# A minibinder for a Mytilus C1q domain-containing protein

The target was a C1q domain-containing protein from the mussel Mytilus. The site spanned several of its strands and their neighbouring loops, a surface with hydrophobic, polar and charged side chains.

Target sequence: MDSEYINKLAEVKEKTEESIANLQKSKVILDDLTNHRKRVAFHTRLTQHVTLGSSQTVIFDDVITNIGNAYDHLTGLFTAPYDGVYFFASSFLKPGDGPSLHLEMMKNGASISKGHAAAGNNASAIVSLKLGDVIKIRHFEGTSTALKVNHRGTLTTEGSNEYSSLPDD

The starting binder had 65 residues: MEKMTREEFEKQISELQKEFAKAKKDGDLDKAREVFYQMEDLAETFKAQNPDEEFDFSKLPANTI

A model of the two together, with the target as the first chain:
Amino acid sequence: MDSEYINKLAEVKEKTEESIANLQKSKVILDDLTNHRKRVAFHTRLTQHVTLGSSQTVIFDDVITNIGNAYDHLTGLFTAPYDGVYFFASSFLKPGDGPSLHLEMMKNGASISKGHAAAGNNASAIVSLKLGDVIKIRHFEGTSTALKVNHRGTLTTEGSNEYSSLPDD
Amino acid sequence: MEKMTREEFEKQISELQKEFAKAKKDGDLDKAREVFYQMEDLAETFKAQNPDEEFDFSKLPANTI
Repeated sequence: MDSEYINKLAEVKEKTEESIANLQKSKVILDDLTNHRKRVAFHTRLTQHVTLGSSQTVIFDDVITNIGNAYDHLTGLFTAPYDGVYFFASSFLKPGDGPSLHLEMMKNGASISKGHAAAGNNASAIVSLKLGDVIKIRHFEGTSTALKVNHRGTLTTEGSNEYSSLPDD
Repeated sequence: MEKMTREEFEKQISELQKEFAKAKKDGDLDKAREVFYQMEDLAETFKAQNPDEEFDFSKLPANTI
């Protein structure tokens, strides 16, 4: 048996094993990047005082963060891009002489949290959402009066995919 | 006075959705938001007149009818 031939086979084997190891590392990185794409988060603000009629949605027009692109700054709607558990938080201030704030968080058509009206208020909810479920903040009022919301009002979320898992070894 | 039929509601909402899409394409964001509020007002009117109808108004810009 030619010893140069045996040495060449060993060299090819070593290169092959190295290539397999590199592919396995690349697979781990790709799996991590794929799971990262399922993250959803947004942080929004109002750029000015807004005036709302009865049942109108607060449209947060200043989008600071919109990971997953699930928040629409033209409608004020968050649409869940996948099944998951989501945390929502909102903060509002009443403008000086404006009427009391009456705002509620809606899921599809049901109120899931109501904001208090005094001077500033927070509302939060932890909700299980399915793909396509919609979250919004809307004016809730027993009388048809315009509501002014301070330009420092905010809406934020962070969601996790129900199907997320640790990478396999 | 008269109840809006589901067919009339769907026709009117479809025209508003086209108007919304046009304003968005034209970059007229204030107009787009105004049209969205018109859709919300129409949906609330239909819901008040037709409490037995079940559908999700919160998806109006995404063709929820």

All the structures described here were predicted, and every change in binding was a computer model's judgement of those structures, with nothing measured. Each design made one replacement in the parent sequence, meaning the best sequence found up to that point, and was compared with it.

1. The first design changed binder phenylalanine 36 to isoleucine. This residue sat in helix 2, with its ring against the target's Ile59 and Thr75. The design ranked far lower than the parent sequence and was dropped. The binder could no longer be placed reliably on the target, so there were no new contacts to read. Isoleucine is also hydrophobic, which suggested that the size or flat shape of the ring mattered.

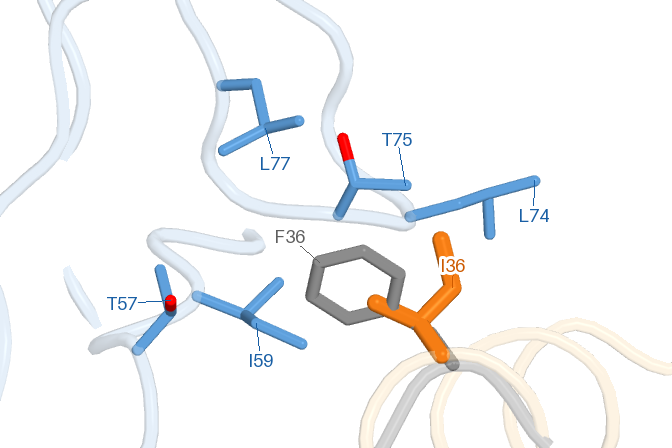
Phenylalanine 36 to isoleucine, overlaid on the parent's pose near target Ile59 and Thr75, with the old side chain gray, the new one orange and target residues blue. Only one of the repeated predictions is pictured each time, with dashes for its possible hydrogen bonds; the text goes by what most predictions agree on, which may be fewer bonds.

2. In a binder loop, aspartate 56 was changed to histidine. The aspartate had only grazed the target's Asn108 and Gly109. This replacement was predicted to be neutral, and the parent sequence stayed. Histidine brushed the same two residues, while binder Lys59 and Pro61 lost their target contacts. The position probably lay too near the rim of the interface to matter much.

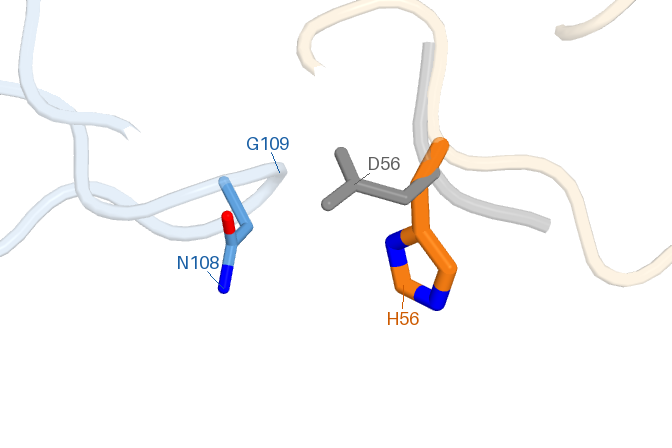
Aspartate 56 to histidine, beside target Asn108 and Gly109.

3. Next came glutamate 40 to lysine, in binder helix 2. The glutamate had hydrogen-bonded to both the backbone and the side chain of target Thr57 and formed a salt bridge with target Lys136. The replacement was predicted to be severely harmful and was discarded. No trustworthy arrangement of the complex emerged. Lysine presumably could not take over as a hydrogen-bond acceptor, and it would have brought one positive charge up against another.

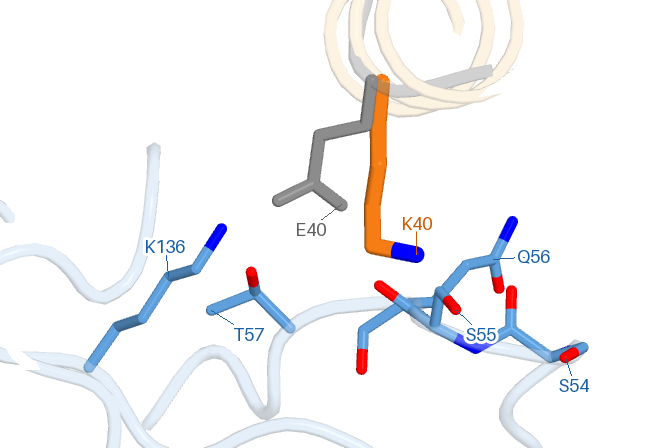
Glutamate 40 to lysine, overlaid on the parent's pose near target Gln56, Thr57 and Lys136.

4. Earlier in the same helix, leucine 29 was changed to aspartate. The leucine had rested against target Leu74. This design ranked higher and became the parent sequence. Aspartate still touched Leu74, and elsewhere binder Pro61 lost contact with target Leu77, so the contacts did not explain the gain. Aspartate is often favourable near the beginning of a helix, which may have played a part.

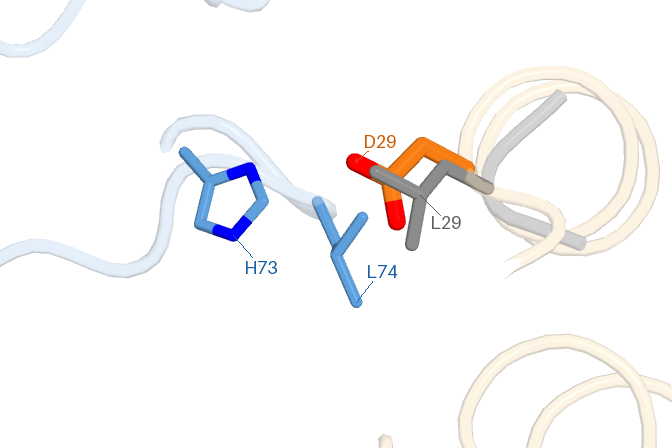
Leucine 29 to aspartate, beside target His73 and Leu74.

5. In binder helix 3, proline 61 was changed to methionine. In the current parent sequence, the proline had no consistent contact with the target. The replacement was predicted to be beneficial and was carried forward with Asp29. Methionine made only glancing contact with target Thr75 and Leu77, but its neighbours shifted: binder Lys59 formed a salt bridge with target Asp133, and binder Ala62 met target Thr79. Target Gln56 gained a contact with binder Glu40 and lost a hydrogen bond from binder Asp41, while binder Ser58 left target Asn108. Removing proline's backbone constraint may have let helix 3 settle differently.

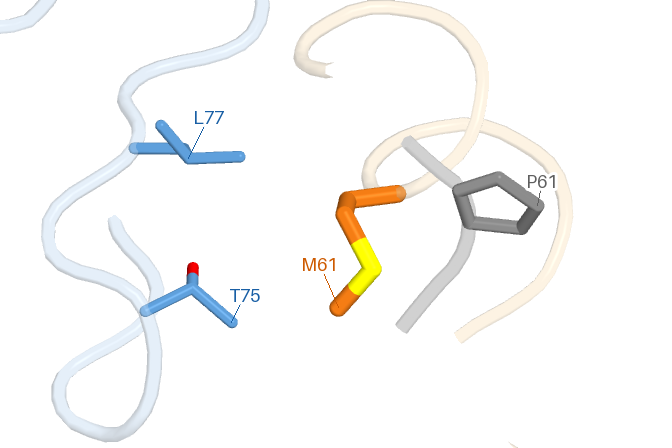
Proline 61 to methionine, beside target Thr75 and Leu77.

6. This design changed binder phenylalanine 36 to leucine, where the ring still lay against target Ile59 and Thr75. It was expected to be a much weaker binder and was set aside. The prediction gave no dependable placement on the target. Leucine branches at the same carbon as phenylalanine, but apparently could not supply the ring's broad packing surface.

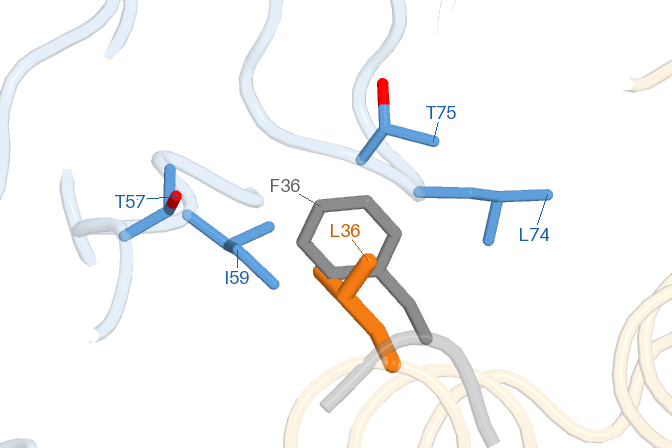
Phenylalanine 36 to leucine, with target Thr57, Ile59, Leu74 and Thr75.

7. Back in binder helix 3, serine 58 was changed to aspartate. The serine had touched target Val134 and hydrogen-bonded to target Lys136. The design was superior by the score, and Asp58 joined Asp29 and Met61 in the parent sequence. Aspartate lay against both target residues and formed a salt bridge with Lys136, while binder Lys59 traded its bridge to target Asp133 for contact with Val134. The gain likely came from giving Lys136 another negatively charged partner alongside binder Glu40.

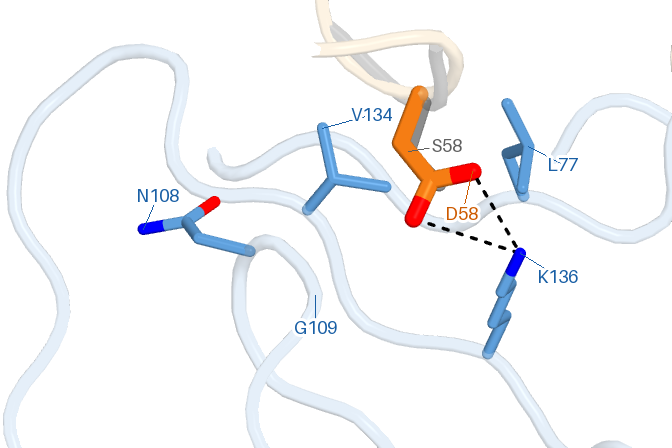
Serine 58 to aspartate, with target Asn108, Val134 and Lys136.

8. In the binder loop, aspartate 56 was changed to asparagine. The aspartate had been in faint contact with target Asn108. The replacement was predicted to be harmless, but offered no advantage and was not kept. Asparagine hydrogen-bonded to the backbone of Asn108, and binder Lys59 switched from target Val134 back to target Asp133. A hydrogen bond at the rim competes with water, which may be why this one added so little.

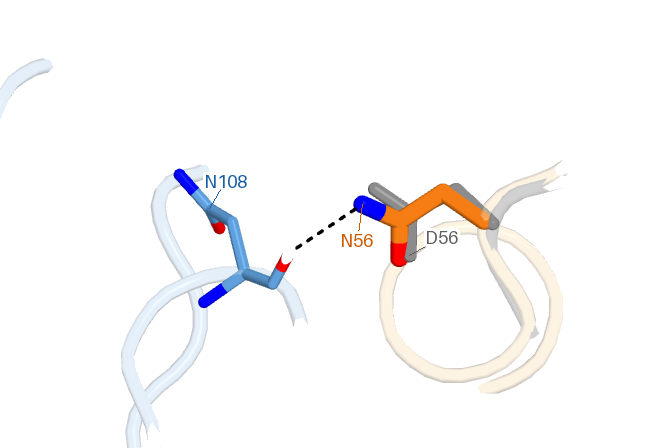
Aspartate 56 to asparagine, beside target Asn108.

9. Binder glutamate 40 was then changed to aspartate. On the target, the glutamate had touched Gln56, hydrogen-bonded to Thr57 and paired with Lys136. The design ranked far lower and was rejected. Aspartate preserved the hydrogen bonds to Thr57 but lost both the Gln56 contact and the salt bridge. Being one carbon shorter, it seemed unable to reach Thr57 and Lys136 at once, despite carrying the same charge.

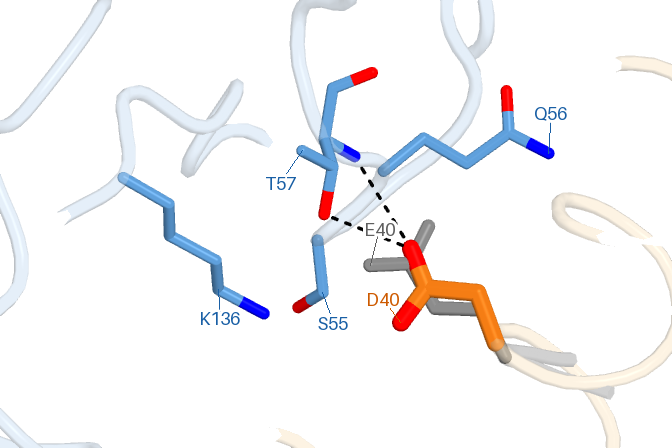
Glutamate 40 to aspartate, with target Gln56, Thr57 and Lys136.

10. The next replacement was binder aspartate 58 to lysine. The aspartate had leaned on target Val134 and bridged to target Lys136. This was predicted to be deleterious, so the aspartate stayed. Lysine turned to the target's Asn108 and Gly132 and formed a salt bridge with its Asp133. Other contacts rearranged too, with binder Phe36 leaving target Ile59 and meeting target Leu77. The new ion pair apparently did not compensate for losing the old one and disturbing helix 2.

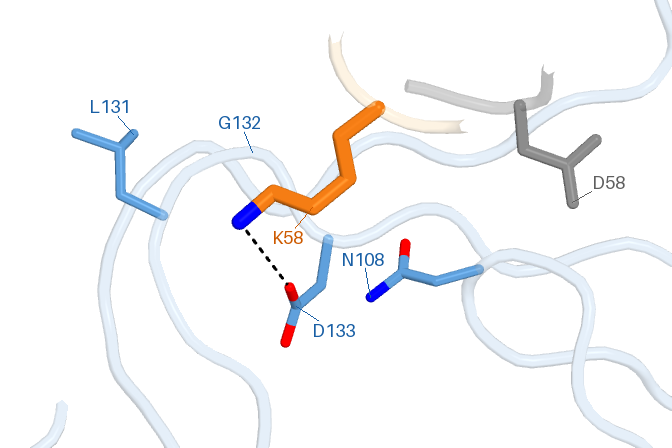
Aspartate 58 to lysine, with the parent binder overlaid on the new pose near target Asn108, Gly132 and Asp133.

11. In binder helix 2, arginine 33 was changed to leucine. The arginine had stretched across the target's Ile59, Asp61 and Leu74 and hydrogen-bonded to the backbone of its His73. The replacement was predicted to be very harmful and was dropped. Leucine kept the hydrophobic contacts with Ile59 and Leu74, but lost Asp61 and the hydrogen bond. That pointed to arginine's long reach and polar tip as important parts of its contribution.

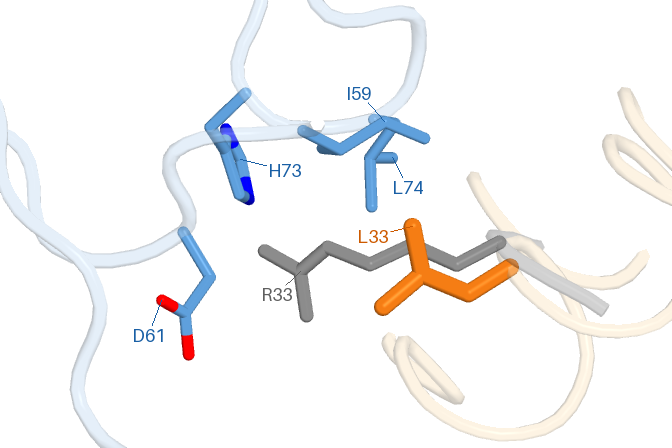
Arginine 33 to leucine, with target Ile59, Asp61, His73 and Leu74.

12. Binder phenylalanine 36 to leucine came up again, now in a parent sequence carrying Asp58. The ring's target partners were still Ile59 and Thr75. The design was far inferior by the score and was not kept. This time the complex could be modelled, and leucine touched both partners. However, binder Ala32 lost target Leu74, and binder Arg33 lost target Asp61 and His73. The ring may therefore have helped to seat the neighbouring turn of the helix.

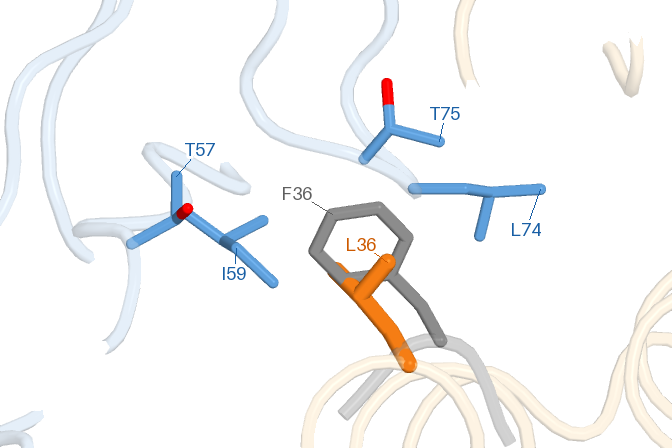
Phenylalanine 36 to leucine, beside target Thr57, Ile59, Leu74 and Thr75.

13. In binder helix 1, phenylalanine 20 was changed to threonine. This ring had rested on target Leu74 and Thr75. The design ranked about level with the parent sequence, which was retained. Threonine made no lasting contact with the target, and binder Lys59 lost target Val134. The ring's contacts appeared dispensable, perhaps because helix 2 also covered Leu74 and Thr75.

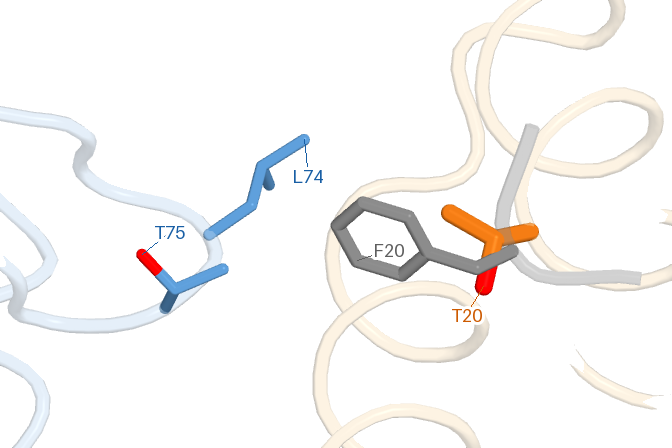
Phenylalanine 20 to threonine, beside target Leu74 and Thr75.

14. In binder helix 3, alanine 62 was changed to leucine. The alanine had touched target Thr79. The result was expected to be a weaker binder and was set aside. Leucine reached target Val134 as well as Thr79, while binder Lys59 lost Val134 and binder Asp41 gained a hydrogen bond to target Gln56. These contacts gave no clear explanation, although the larger side chain may have crowded its neighbours.

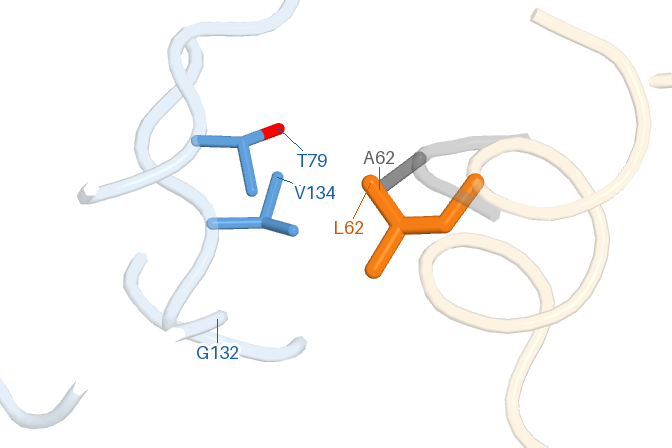
Alanine 62 to leucine, with target Thr79, Gly132 and Val134.

15. Binder arginine 33 was next changed to tyrosine. Its target partners had been Ile59, Asp61, Leu74 and the backbone of His73. The design ranked lower, and arginine stayed. Tyrosine kept the hydrophobic contacts and the backbone hydrogen bond but missed Asp61, and binder Ala62 lost target Thr79. Keeping the hydrogen bond may explain why tyrosine cost less than leucine had, though it could not offer a positive charge near the target's aspartate.

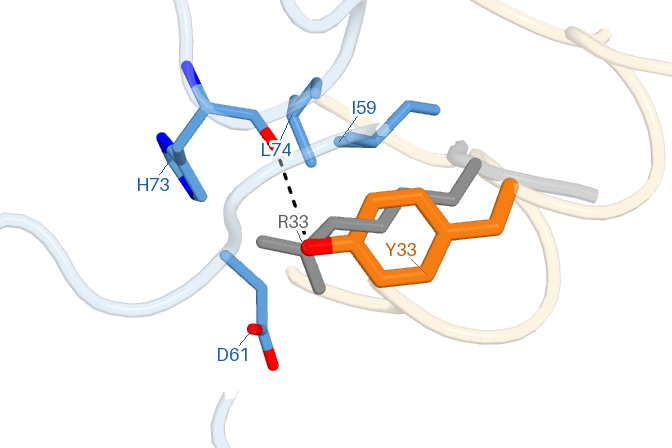
Arginine 33 to tyrosine, with target Ile59, Asp61, His73 and Leu74.

16. This design changed binder aspartate 58 to alanine, at the position that contacted target Val134 and paired with target Lys136. The replacement was predicted to be harmful and was discarded. Alanine merely skimmed target Asn108 and Gly132. Binder Lys59 and Ala62 also lost their contacts, although binder Met61 settled against target Leu77. Together with serine and lysine, this result suggested that the salt bridge to Lys136 helped hold helix 3 in place.

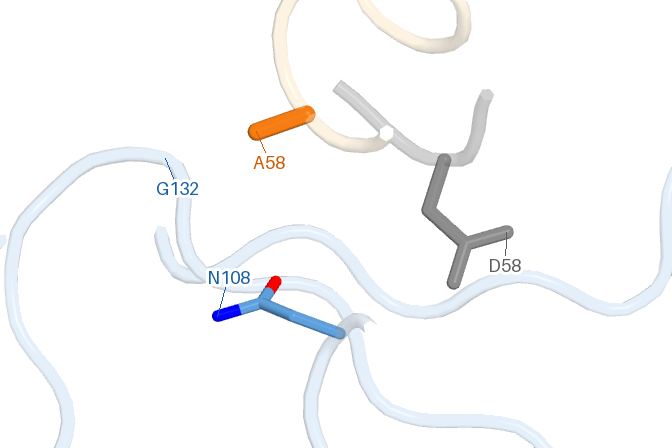
Aspartate 58 to alanine, with the parent binder overlaid on the new pose near target Asn108 and Gly132.

17. Binder phenylalanine 36, lying against target Ile59 and Thr75, was changed to valine. The design was inferior by the score and was not carried forward. Valine touched both residues, but binder Glu40 lost target Gln56, binder Ala62 lost target Thr79, and binder Lys59 moved from target Val134 to Asp133. A small side chain probably filled the space less well. The contacts did not explain why valine cost less than isoleucine or leucine had.

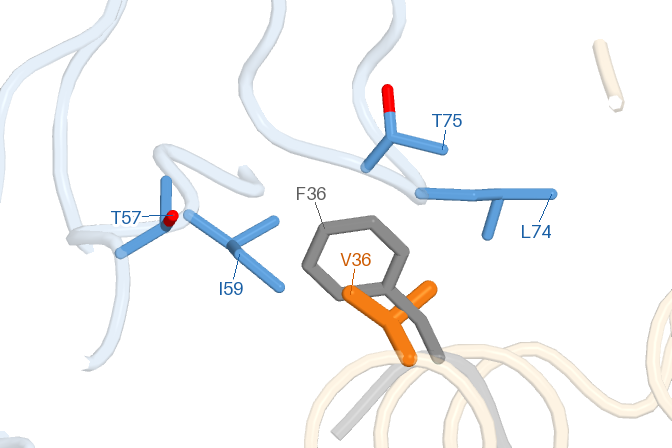
Phenylalanine 36 to valine, with target Thr57, Ile59, Leu74 and Thr75.

18. At the same binder position, facing target Ile59 and Thr75, phenylalanine 36 was changed to glutamate. This was predicted to be strongly deleterious, and the parent sequence stood. The binder's position on the target became uncertain. The likely cost was twofold: losing the ring, and pushing a charge against a largely nonpolar patch.

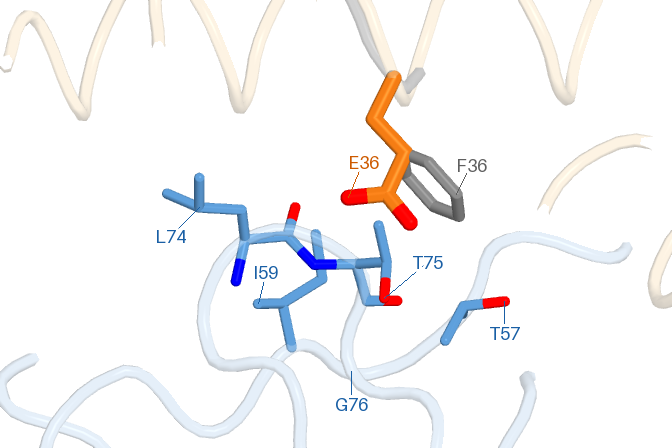
Phenylalanine 36 to glutamate, overlaid on the parent's pose near target Ile59, Leu74 and Thr75.

19. In binder helix 2, alanine 32 was changed to valine. The alanine's methyl group had sat against target Leu74. The design ranked lower and was dropped. Valine kept that contact, but binder Phe20 lost its own with Leu74, while binder Phe36 gained target Thr57 and binder Met61 gained target Leu77. Since Phe20 had seemed dispensable, the likelier cause was that a bulkier, beta-branched residue, less suited to a helix, altered how helix 2 sat.

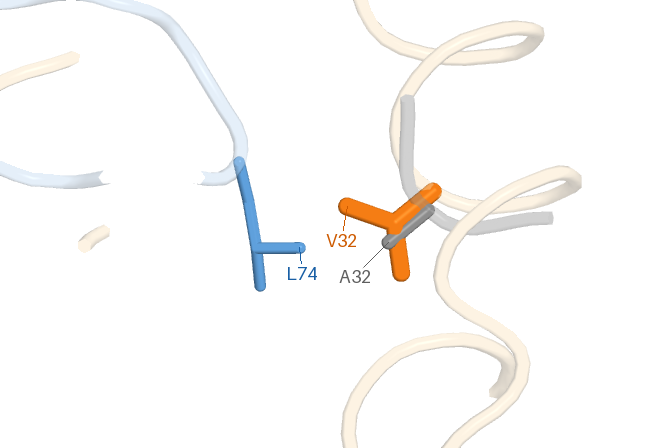
Alanine 32 to valine, beside target Leu74.

The best sequence overall was design 7, which combined leucine 29 to aspartate, proline 61 to methionine and serine 58 to aspartate. It ranked far higher than the starting binder, and its interface was predicted with confidence.

Final sequence: MEKMTREEFEKQISELQKEFAKAKKDGDDDKAREVFYQMEDLAETFKAQNPDEEFDFDKLMANTI

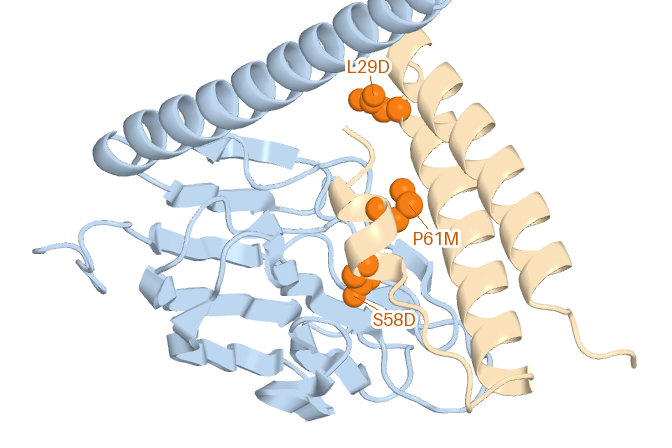
The whole final complex, with the target pale blue, the binder pale orange and the side chains that differ from the start as orange spheres.

Taken together, the predictions favoured a binder anchored by three positions in helix 2. At position 36 they favoured phenylalanine against target Ile59 and Thr75. At position 40 they favoured glutamate, an acid long enough to reach both target Thr57 and Lys136. At position 33 they favoured arginine, which could cross target Ile59 and Leu74 while reaching Asp61 and the backbone of His73. In helix 3, the preference was for aspartate at 58, as a further partner for target Lys136, and for methionine over proline at 61. Aspartate was also preferred to leucine at binder position 29, for reasons the contacts left open.

The predictions argued against aliphatic or acidic replacements at binder position 36, a shorter or positive side chain at 40, loss of the charge at 33 or 58, and added bulk at Ala32 or Ala62. Binder positions 20 and 56 tolerated the replacements tried, and so appeared to offer the most freedom.